# Mutating an antibody Fv against a Cro/Cl family regulator

The target is a Cro/Cl family transcriptional regulator from Betaproteobacteria: MQNTSPVGCAAQFVGGLTVLARILEVAPPTVHEWKVGKRPVPAARCLAIELATKGTVTRKQLRPDDWHKYWPELAQAPANTAQAATETVAGQGA

The starting Fv, with each chain numbered sequentially: VH: DVQLQESGPGLVKPSQSLSLTCSVTGYSITRDYNWSWIRQFPGNKLEWMGYIMFDGHTQFNPSLKSRFSITRDTSKNQFFLKLNSVTTEDTATYYCTRTDFQYFAMEFWGQGTSVTVSS VL: DIQLTQTTSSLSASLGDRVTISCRASQDIYKELNWYQQKPDGTVKLLIYYASSLQSGVPSRFTASGSGRDYSLAISNLEQEDIATYFCQQGDENPWTFGGGTKLEIK

In silico complex, binder last:
Amino acid sequence: MQNTSPVGCAAQFVGGLTVLARILEVAPPTVHEWKVGKRPVPAARCLAIELATKGTVTRKQLRPDDWHKYWPELAQAPANTAQAATETVAGQGA
Amino acid sequence: DVQLQESGPGLVKPSQSLSLTCSVTGYSITRDYNWSWIRQFPGNKLEWMGYIMFDGHTQFNPSLKSRFSITRDTSKNQFFLKLNSVTTEDTATYYCTRTDFQYFAMEFWGQGTSVTVSS
Amino acid sequence: DIQLTQTTSSLSASLGDRVTISCRASQDIYKELNWYQQKPDGTVKLLIYYASSLQSGVPSRFTASGSGRDYSLAISNLEQEDIATYFCQQGDENPWTFGGGTKLEIK
């Protein structure tokens, strides 16, 4: 069993698995199944999770095997690397 | 090997602030996980107080609300608690822990530090 | 807040016995339940995560089960080192609460 997961991280960011389910308007068992890998996080839900965590958990992390099919634009480098480098990196591995 | 060690004063007067340090070795507090404070009251009751996530975000027990904060010094690999306006009801043993994301399991605990709030 | 109730606060047993410690949640917690051992010197160790999964380095005589609201920890073939207080803890939502503990003593 893994000690870390994107869904688990998102849950702890917002205050729990049940809290995450409420934010996404899904039943709590659904979020639990995503966390343990029984079902993938639907692509339509991934942006809401990313936004709820203020980017701490990304769509790429939520669908690591097929994010290219849904969000090919995420393969591009930022248009201005200097703007990306000026973002605060508090707490994240810099 | 991950190790956590609490430090700080063992005696605090009522109405003052309690400050404690957790020193972490063997793992960077900015790499992963949540870094939590837990306290144990006389009579064995355990209470989760809050955590600071690897990216600096925090969650707190609602019961502690405006009295409690967690900060960190990433260059020293330390995180801190501050509890304001303490009373004798804050007398407890304080533990720091590393908490995983998958199960909210606290695999690593410090040894605990006893804090008495007394005039 | 999710309450976790360990109705037995103290339990006496003999070396070699099997004991069971119960934990009841005030609502479904979807197996998000962990068990801890606290030795008399205050050191705390994770035993079980996710209702039934054994933490690395924990003897196989520790087992656990449960779902919904009802969970249990069993210790077979009790040894001297098992004298401790056992706590359940839920991982479902803030505040992440603990049970009141069950102290295991040798009679």

The structures and binding effects described here are computed predictions, plausible but unmeasured.

## Round 1: heavy F54H/Q59V

In CDR-H2, heavy F54 rests against target T56, and heavy Q59 hydrogen-bonds to the backbone of target F13. What happens with histidine and valine there?

Result: The pair is predicted to be tolerated, and the starting design remains the running best. Heavy H54 only grazes target C9, and heavy V59 brushes target Q12 and F13. New contacts elsewhere, including a hydrogen bond from heavy D32 to target N3, may offset the losses.

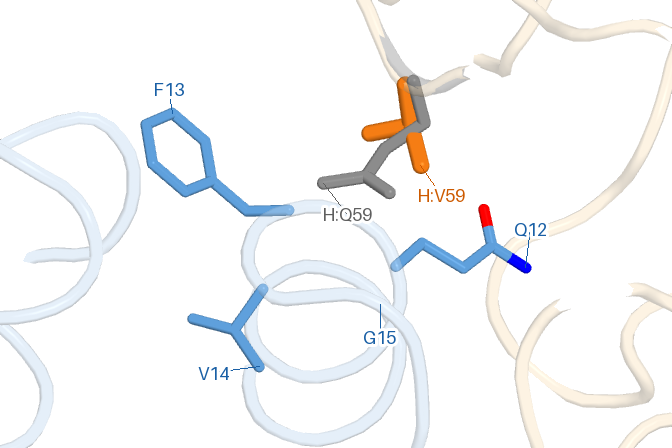
Heavy Q59V near target Q12, F13 and G15, with the old side chain gray, the new one orange and target residues blue. In every panel, a dashed line is a polar contact in that particular model; only those that persist from model to model count as bonds in the text.

## Round 2: heavy F104Y

Heavy F104, in CDR-H3, packs against target Q12. What does adding a hydroxyl to its ring do?

Result: The predicted effect is strongly negative, so phenylalanine stays. The tyrosine hydrogen-bonds to the backbone of target G8 and contacts target G8, Q12 and L17, while light W96 trades target G15 for Q12. The added contacts do not explain the drop, though a ring with a polar tip may fit this site poorly.

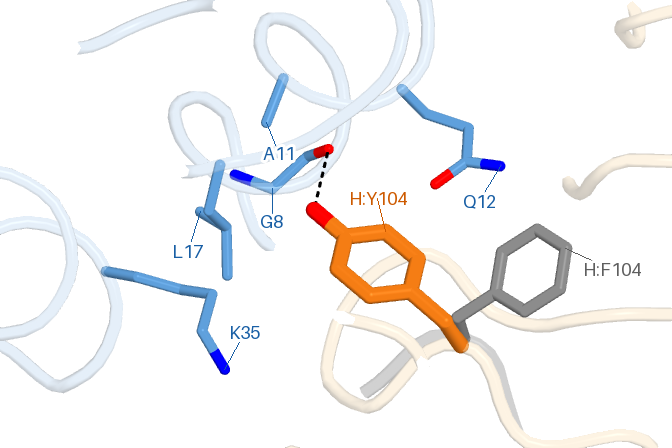
Heavy F104Y among target G8, Q12, L17 and K35.

## Round 3: heavy T30S/E107A

Neither heavy T30 in CDR-H1 nor heavy E107 in CDR-H3 keeps a steady contact with the target. How does shortening both play out?

Result: The variant scores above the starting design and becomes the running best. Neither new residue engages the target, but the pose shifts, releasing target N3 from heavy Y33 and D100, and target M1 from light Y49. The benefit is presumably indirect and cannot be assigned to either mutation alone.

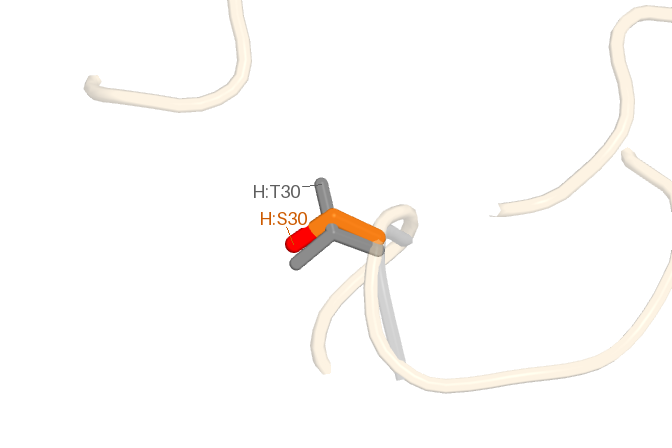
Heavy T30S, with the old binder laid onto the new pose and no target residue close enough to draw.

## Round 4: heavy F108W

Heavy F108, at the end of CDR-H3, has no lasting target contact. Does a larger ring matter?

Result: Predicted binding is about the same, and the mutation is not kept. Tryptophan just reaches target Q2, probably too lightly to count.

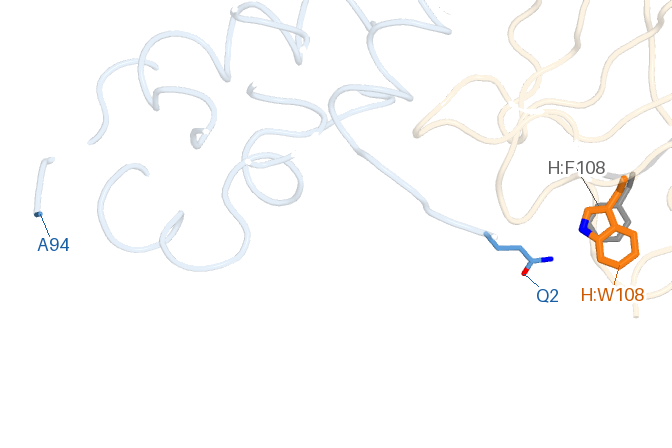
Heavy F108W with target Q2 and A94.

## Round 5: heavy Y27H and light E93L

Heavy Y27 in CDR-H1 sits clear of the target, while light E93 in CDR-L3 skims target G15, G16 and T18. How do histidine and leucine compare?

Result: The pair scores level with the running best, which stands. The pose shifts and heavy F101 loses its packing against target Q12. Heavy H27 stays out of contact, and light L93 adds only a brush with target V19, suggesting that leucine finds little surface to bury.

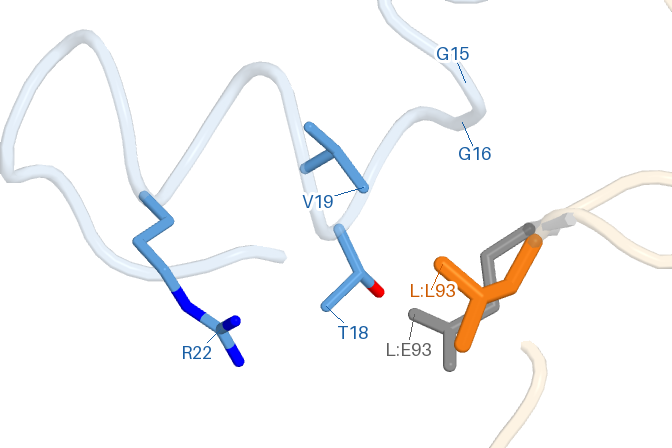
Light E93L beside target G15, G16, T18, V19 and R22.

## Round 6: heavy Y33E/Q59P

Heavy Y33 in CDR-H1 now lacks a steady target contact, and heavy Q59 still bonds to the backbone of target F13. What follows from glutamate and proline here?

Result: Together they are predicted to diminish binding and are dropped. Heavy E33 makes no steady contact, and heavy P59 only skims target Q12 and F13. Valine gave up the same bond without a net penalty in round 1, so proline's backbone constraints or the loss of the tyrosine ring are likelier causes.

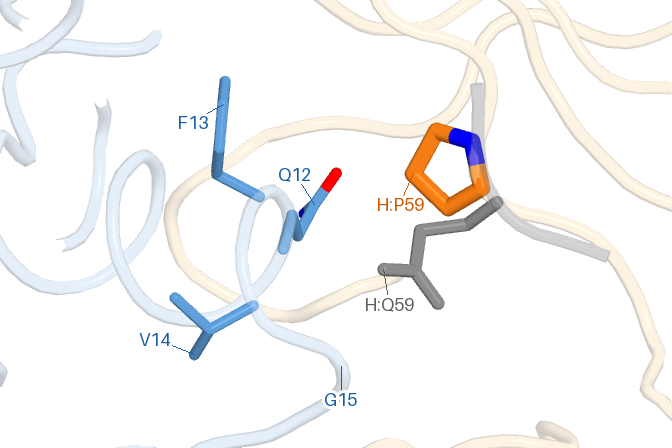
Heavy Q59P next to target Q12, F13 and G15.

## Round 7: heavy F108V

Heavy F108 remains off the target surface. What if its ring gives way to a small, branched side chain?

Result: The mutation is predicted to be tolerated but is not adopted. The pose shifts, and valine makes no steady contact. With tryptophan also neutral, size seems to matter little here.

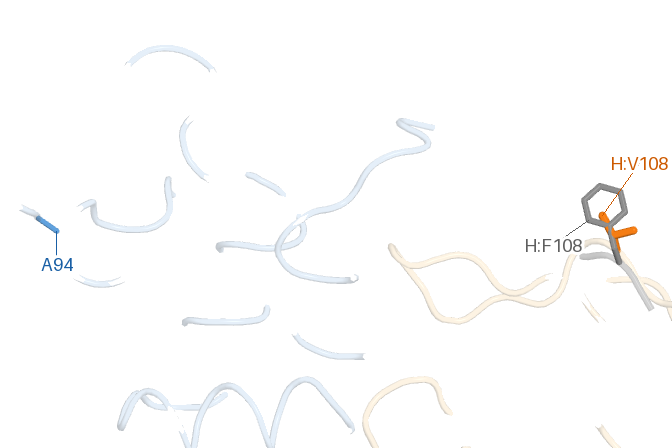
Heavy F108V with target A94.

## Round 8: heavy F101T/F104S

In CDR-H3, heavy F101 covers target G8, C9 and Q12 and hydrogen-bonds to Q12 through its backbone. Heavy F104 also lies against target Q12. How do small polar residues fare in their place?

Result: The predicted effect is neutral, leaving the running best unchanged. In a shifted pose, heavy T101 packs against target C9 and Q12, and heavy S104 hydrogen-bonds to Q12. Heavy M53, F54 and Q59 gain packing, so repositioning may compensate for the missing rings.

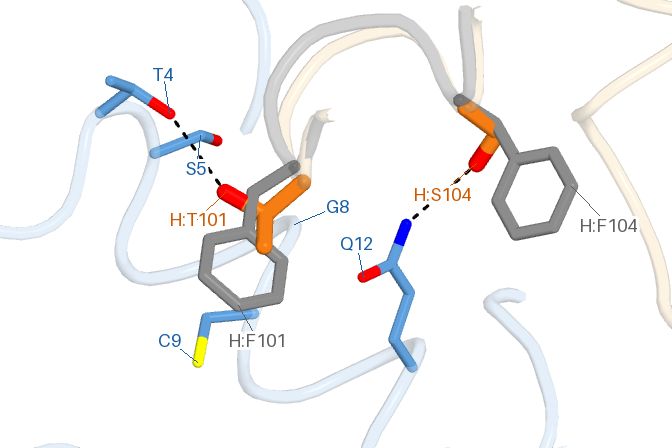
Heavy F101T/F104S near target G8, C9 and Q12, with the old binder laid onto the new pose.

## Round 9: light Y30S

Light Y30, in CDR-L1, lies across target P28, P29 and H32. What happens with a hydroxyl but no ring?

Result: The variant scores below the running best, so tyrosine stays. Serine reaches only target H32, the pose shifts, and light D92 loses its hydrogen bonds to target L17 and T18. Aromatic rings stack well on prolines, and this one probably helps position the light chain.

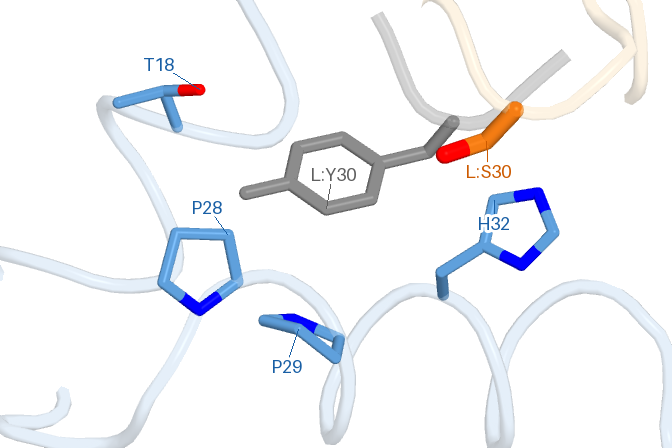
Light Y30S facing target P28, P29 and H32.

## Round 10: light W96Q

Light W96, in CDR-L3, packs against target G15. What does a slimmer, polar side chain do here?

Result: The mutation is predicted to boost binding and joins heavy T30S/E107A in the running best. Light Q96 hydrogen-bonds to target Q12, and heavy Y51 gains a bond to Q12 too, while the backbones of heavy D100 and F101 lose theirs. Glutamine's amide can both donate and accept hydrogen bonds, which likely suits target Q12 better than a bulky indole does.

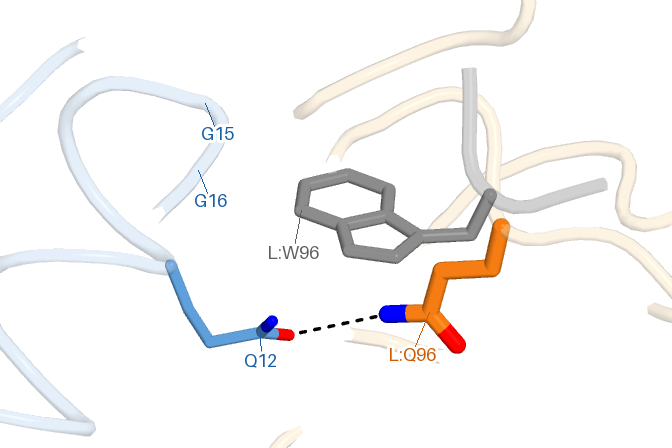
Light W96Q beside target Q12, G15 and G16.

## Round 11: heavy F104L and light Y30F

Heavy F104 now contacts target G8, Q12, L17 and K35. Light Y30 packs against target P29 and H32, with a backbone hydrogen bond to H32. How do two nonpolar replacements perform?

Result: The predicted effect is negative, and neither is kept. Heavy L104 retains only target Q12, and light F30 keeps its packing but loses the bond. Leucine may underfill the site, although the two mutations cannot be separated.

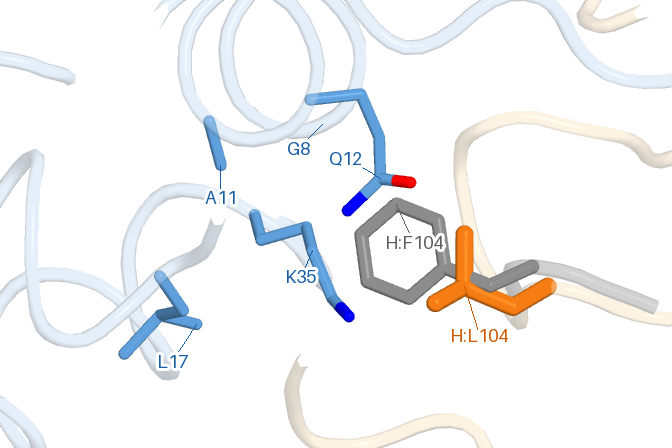
Heavy F104L among target G8, Q12, L17 and K35.

## Round 12: heavy Y27F and light Y50I

Heavy Y27 has no steady target contact, whereas light Y50 in CDR-L2 leans on target V36. What comes of replacing both tyrosines?

Result: The variant scores about even with the running best and is set aside. Neither new residue holds a target contact, so the packing against target V36 appears dispensable.

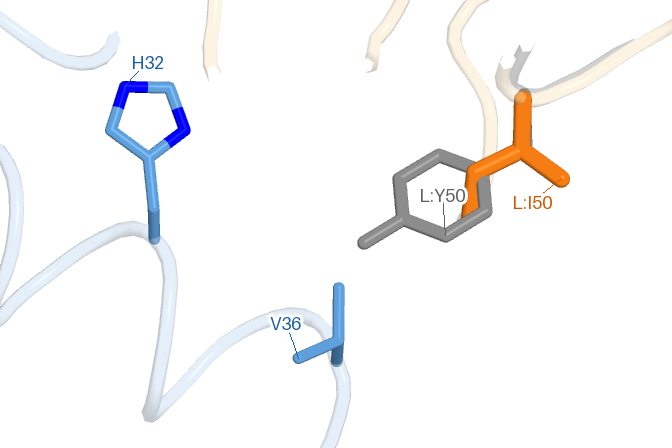
Light Y50I near target H32 and V36.

## Round 13: heavy R31N/N34R

In CDR-H1, heavy R31 grazes target M1, and heavy N34 hydrogen-bonds to target Q12. What if arginine and asparagine trade places?

Result: The exchange is predicted to be severely damaging and is discarded. No reliable complex emerges, so the new contacts are unknown. A long, charged arginine may crowd the groups around target Q12, but this pairing does not isolate it.

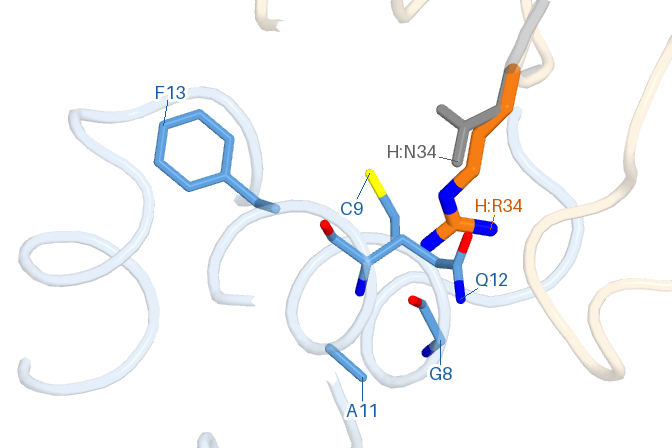
Heavy N34R near target G8, C9, Q12 and F13, with the variant laid onto the earlier design's pose.

## Round 14: heavy F104H

Heavy F104 still spans target G8, Q12, L17 and K35. How does a smaller ring that can hydrogen-bond compare?

Result: The variant scores far below the running best, and phenylalanine stays. Histidine bonds to and packs against target Q12 alone, while heavy Y51 and light G91 each lose a bond to Q12, and the backbones of heavy D100 and F101 regain theirs. As with tyrosine, a polar ring seems ill suited here, whereas the much smaller serine may have escaped a penalty through the shifted pose of round 8.

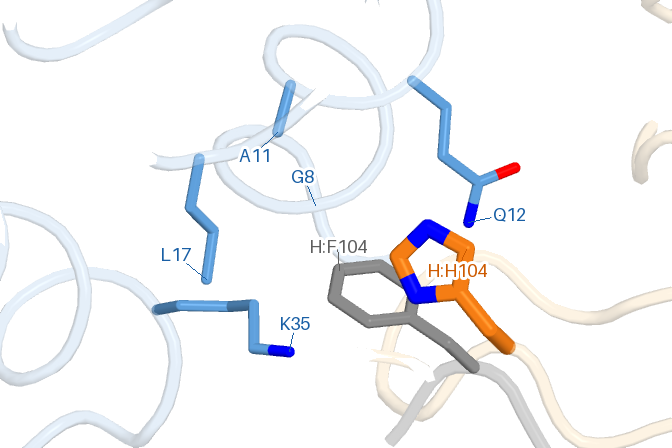
Heavy F104H among target G8, Q12, L17 and K35.

## Round 15: heavy R31S

Heavy R31 makes only glancing contact with target M1. Does removing its length and charge matter?

Result: Serine is predicted to be tolerated, and the running best stands. It merely brushes target M1 and Q2. This indifference points toward heavy N34R as the likelier problem in round 13.

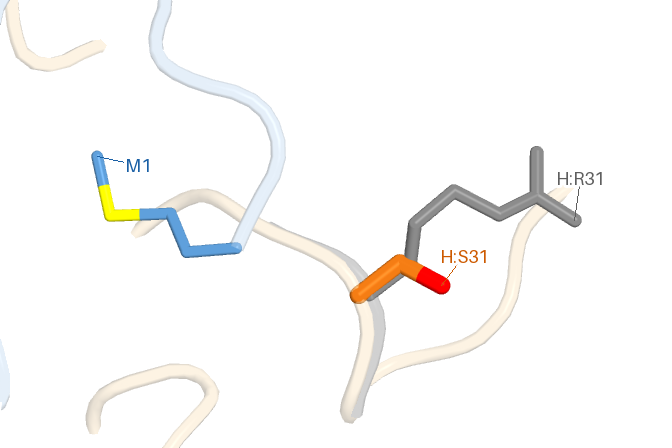
Heavy R31S near target M1.

## Round 16: light Y50F/E93R

Light Y50 contacts target V36. Light E93 now packs against target T18 and hydrogen-bonds to its side chain and backbone. What follows from removing a hydroxyl and reversing a charge?

Result: The pair is predicted to diminish binding sharply and is rejected. The pose shifts, light F50 moves to target H32, and light R93 touches target T18 without bonding. Heavy F54 and D55 lose their packing on target T56. Arginine cannot replace glutamate as a hydrogen-bond acceptor and may be repelled by nearby target R22, though light Y50F could share the blame.

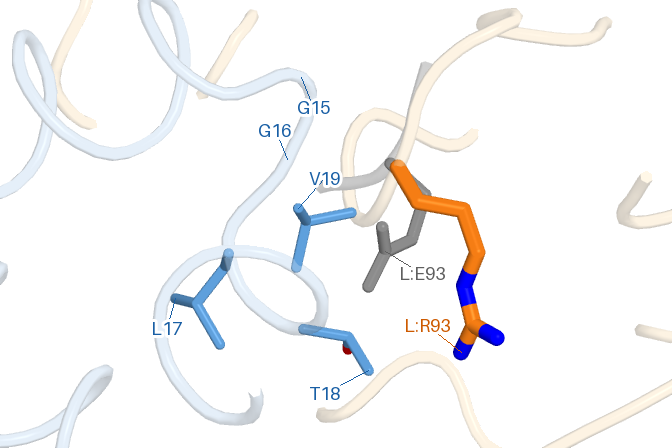
Light E93R beside target G15, G16, L17, T18 and V19.

## What this target wants from a binder

The best design carries heavy T30S/E107A and light W96Q. It scores far above the start, with a confidently predicted interface.

Its sequence is: VH: DVQLQESGPGLVKPSQSLSLTCSVTGYSISRDYNWSWIRQFPGNKLEWMGYIMFDGHTQFNPSLKSRFSITRDTSKNQFFLKLNSVTTEDTATYYCTRTDFQYFAMAFWGQGTSVTVSS VL: DIQLTQTTSSLSASLGDRVTISCRASQDIYKELNWYQQKPDGTVKLLIYYASSLQSGVPSRFTASGSGRDYSLAISNLEQEDIATYFCQQGDENPQTFGGGTKLEIK

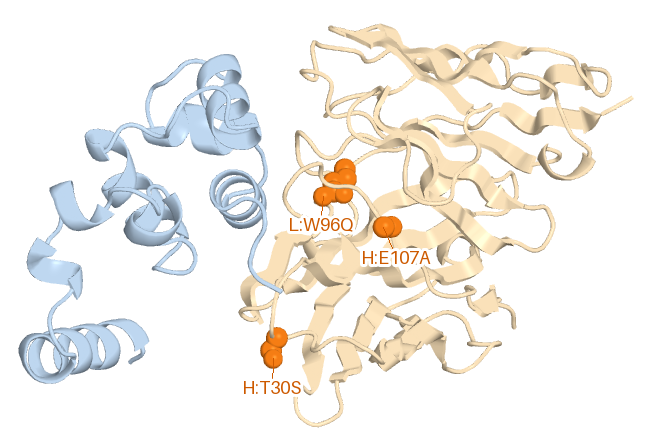
The final complex, with the target pale blue, the binder pale orange and the side chains that differ from the start as orange spheres.

The predictions favor surrounding target Q12 with neutral hydrogen-bonding partners: heavy N34, heavy Y51, light Q96 and the backbone of light G91. Beside them, phenylalanine is the preferred ring at heavy 104. Heavy F101 covers target G8 and C9, although it can be exchanged together with heavy F104 at little predicted cost.

Around this center, the modelled interface uses an aromatic ring at light 30 against target P29 and H32, and an acidic light E32 against target K35. Light D92 and N94 pair with the backbone of target L17 and G15, light E93 bonds to target T18, and CDR-H2 covers target F13 and T56. Short side chains at heavy 30 and 107 are favored as a pair, while heavy 27, 31 and 108 appear permissive.

The predictions argue against tyrosine or histidine at heavy 104 and serine at light 30. Less certainly, since each came with a second mutation, they disfavor arginine at heavy 34 or light 93, proline at heavy 59 and leucine at heavy 104.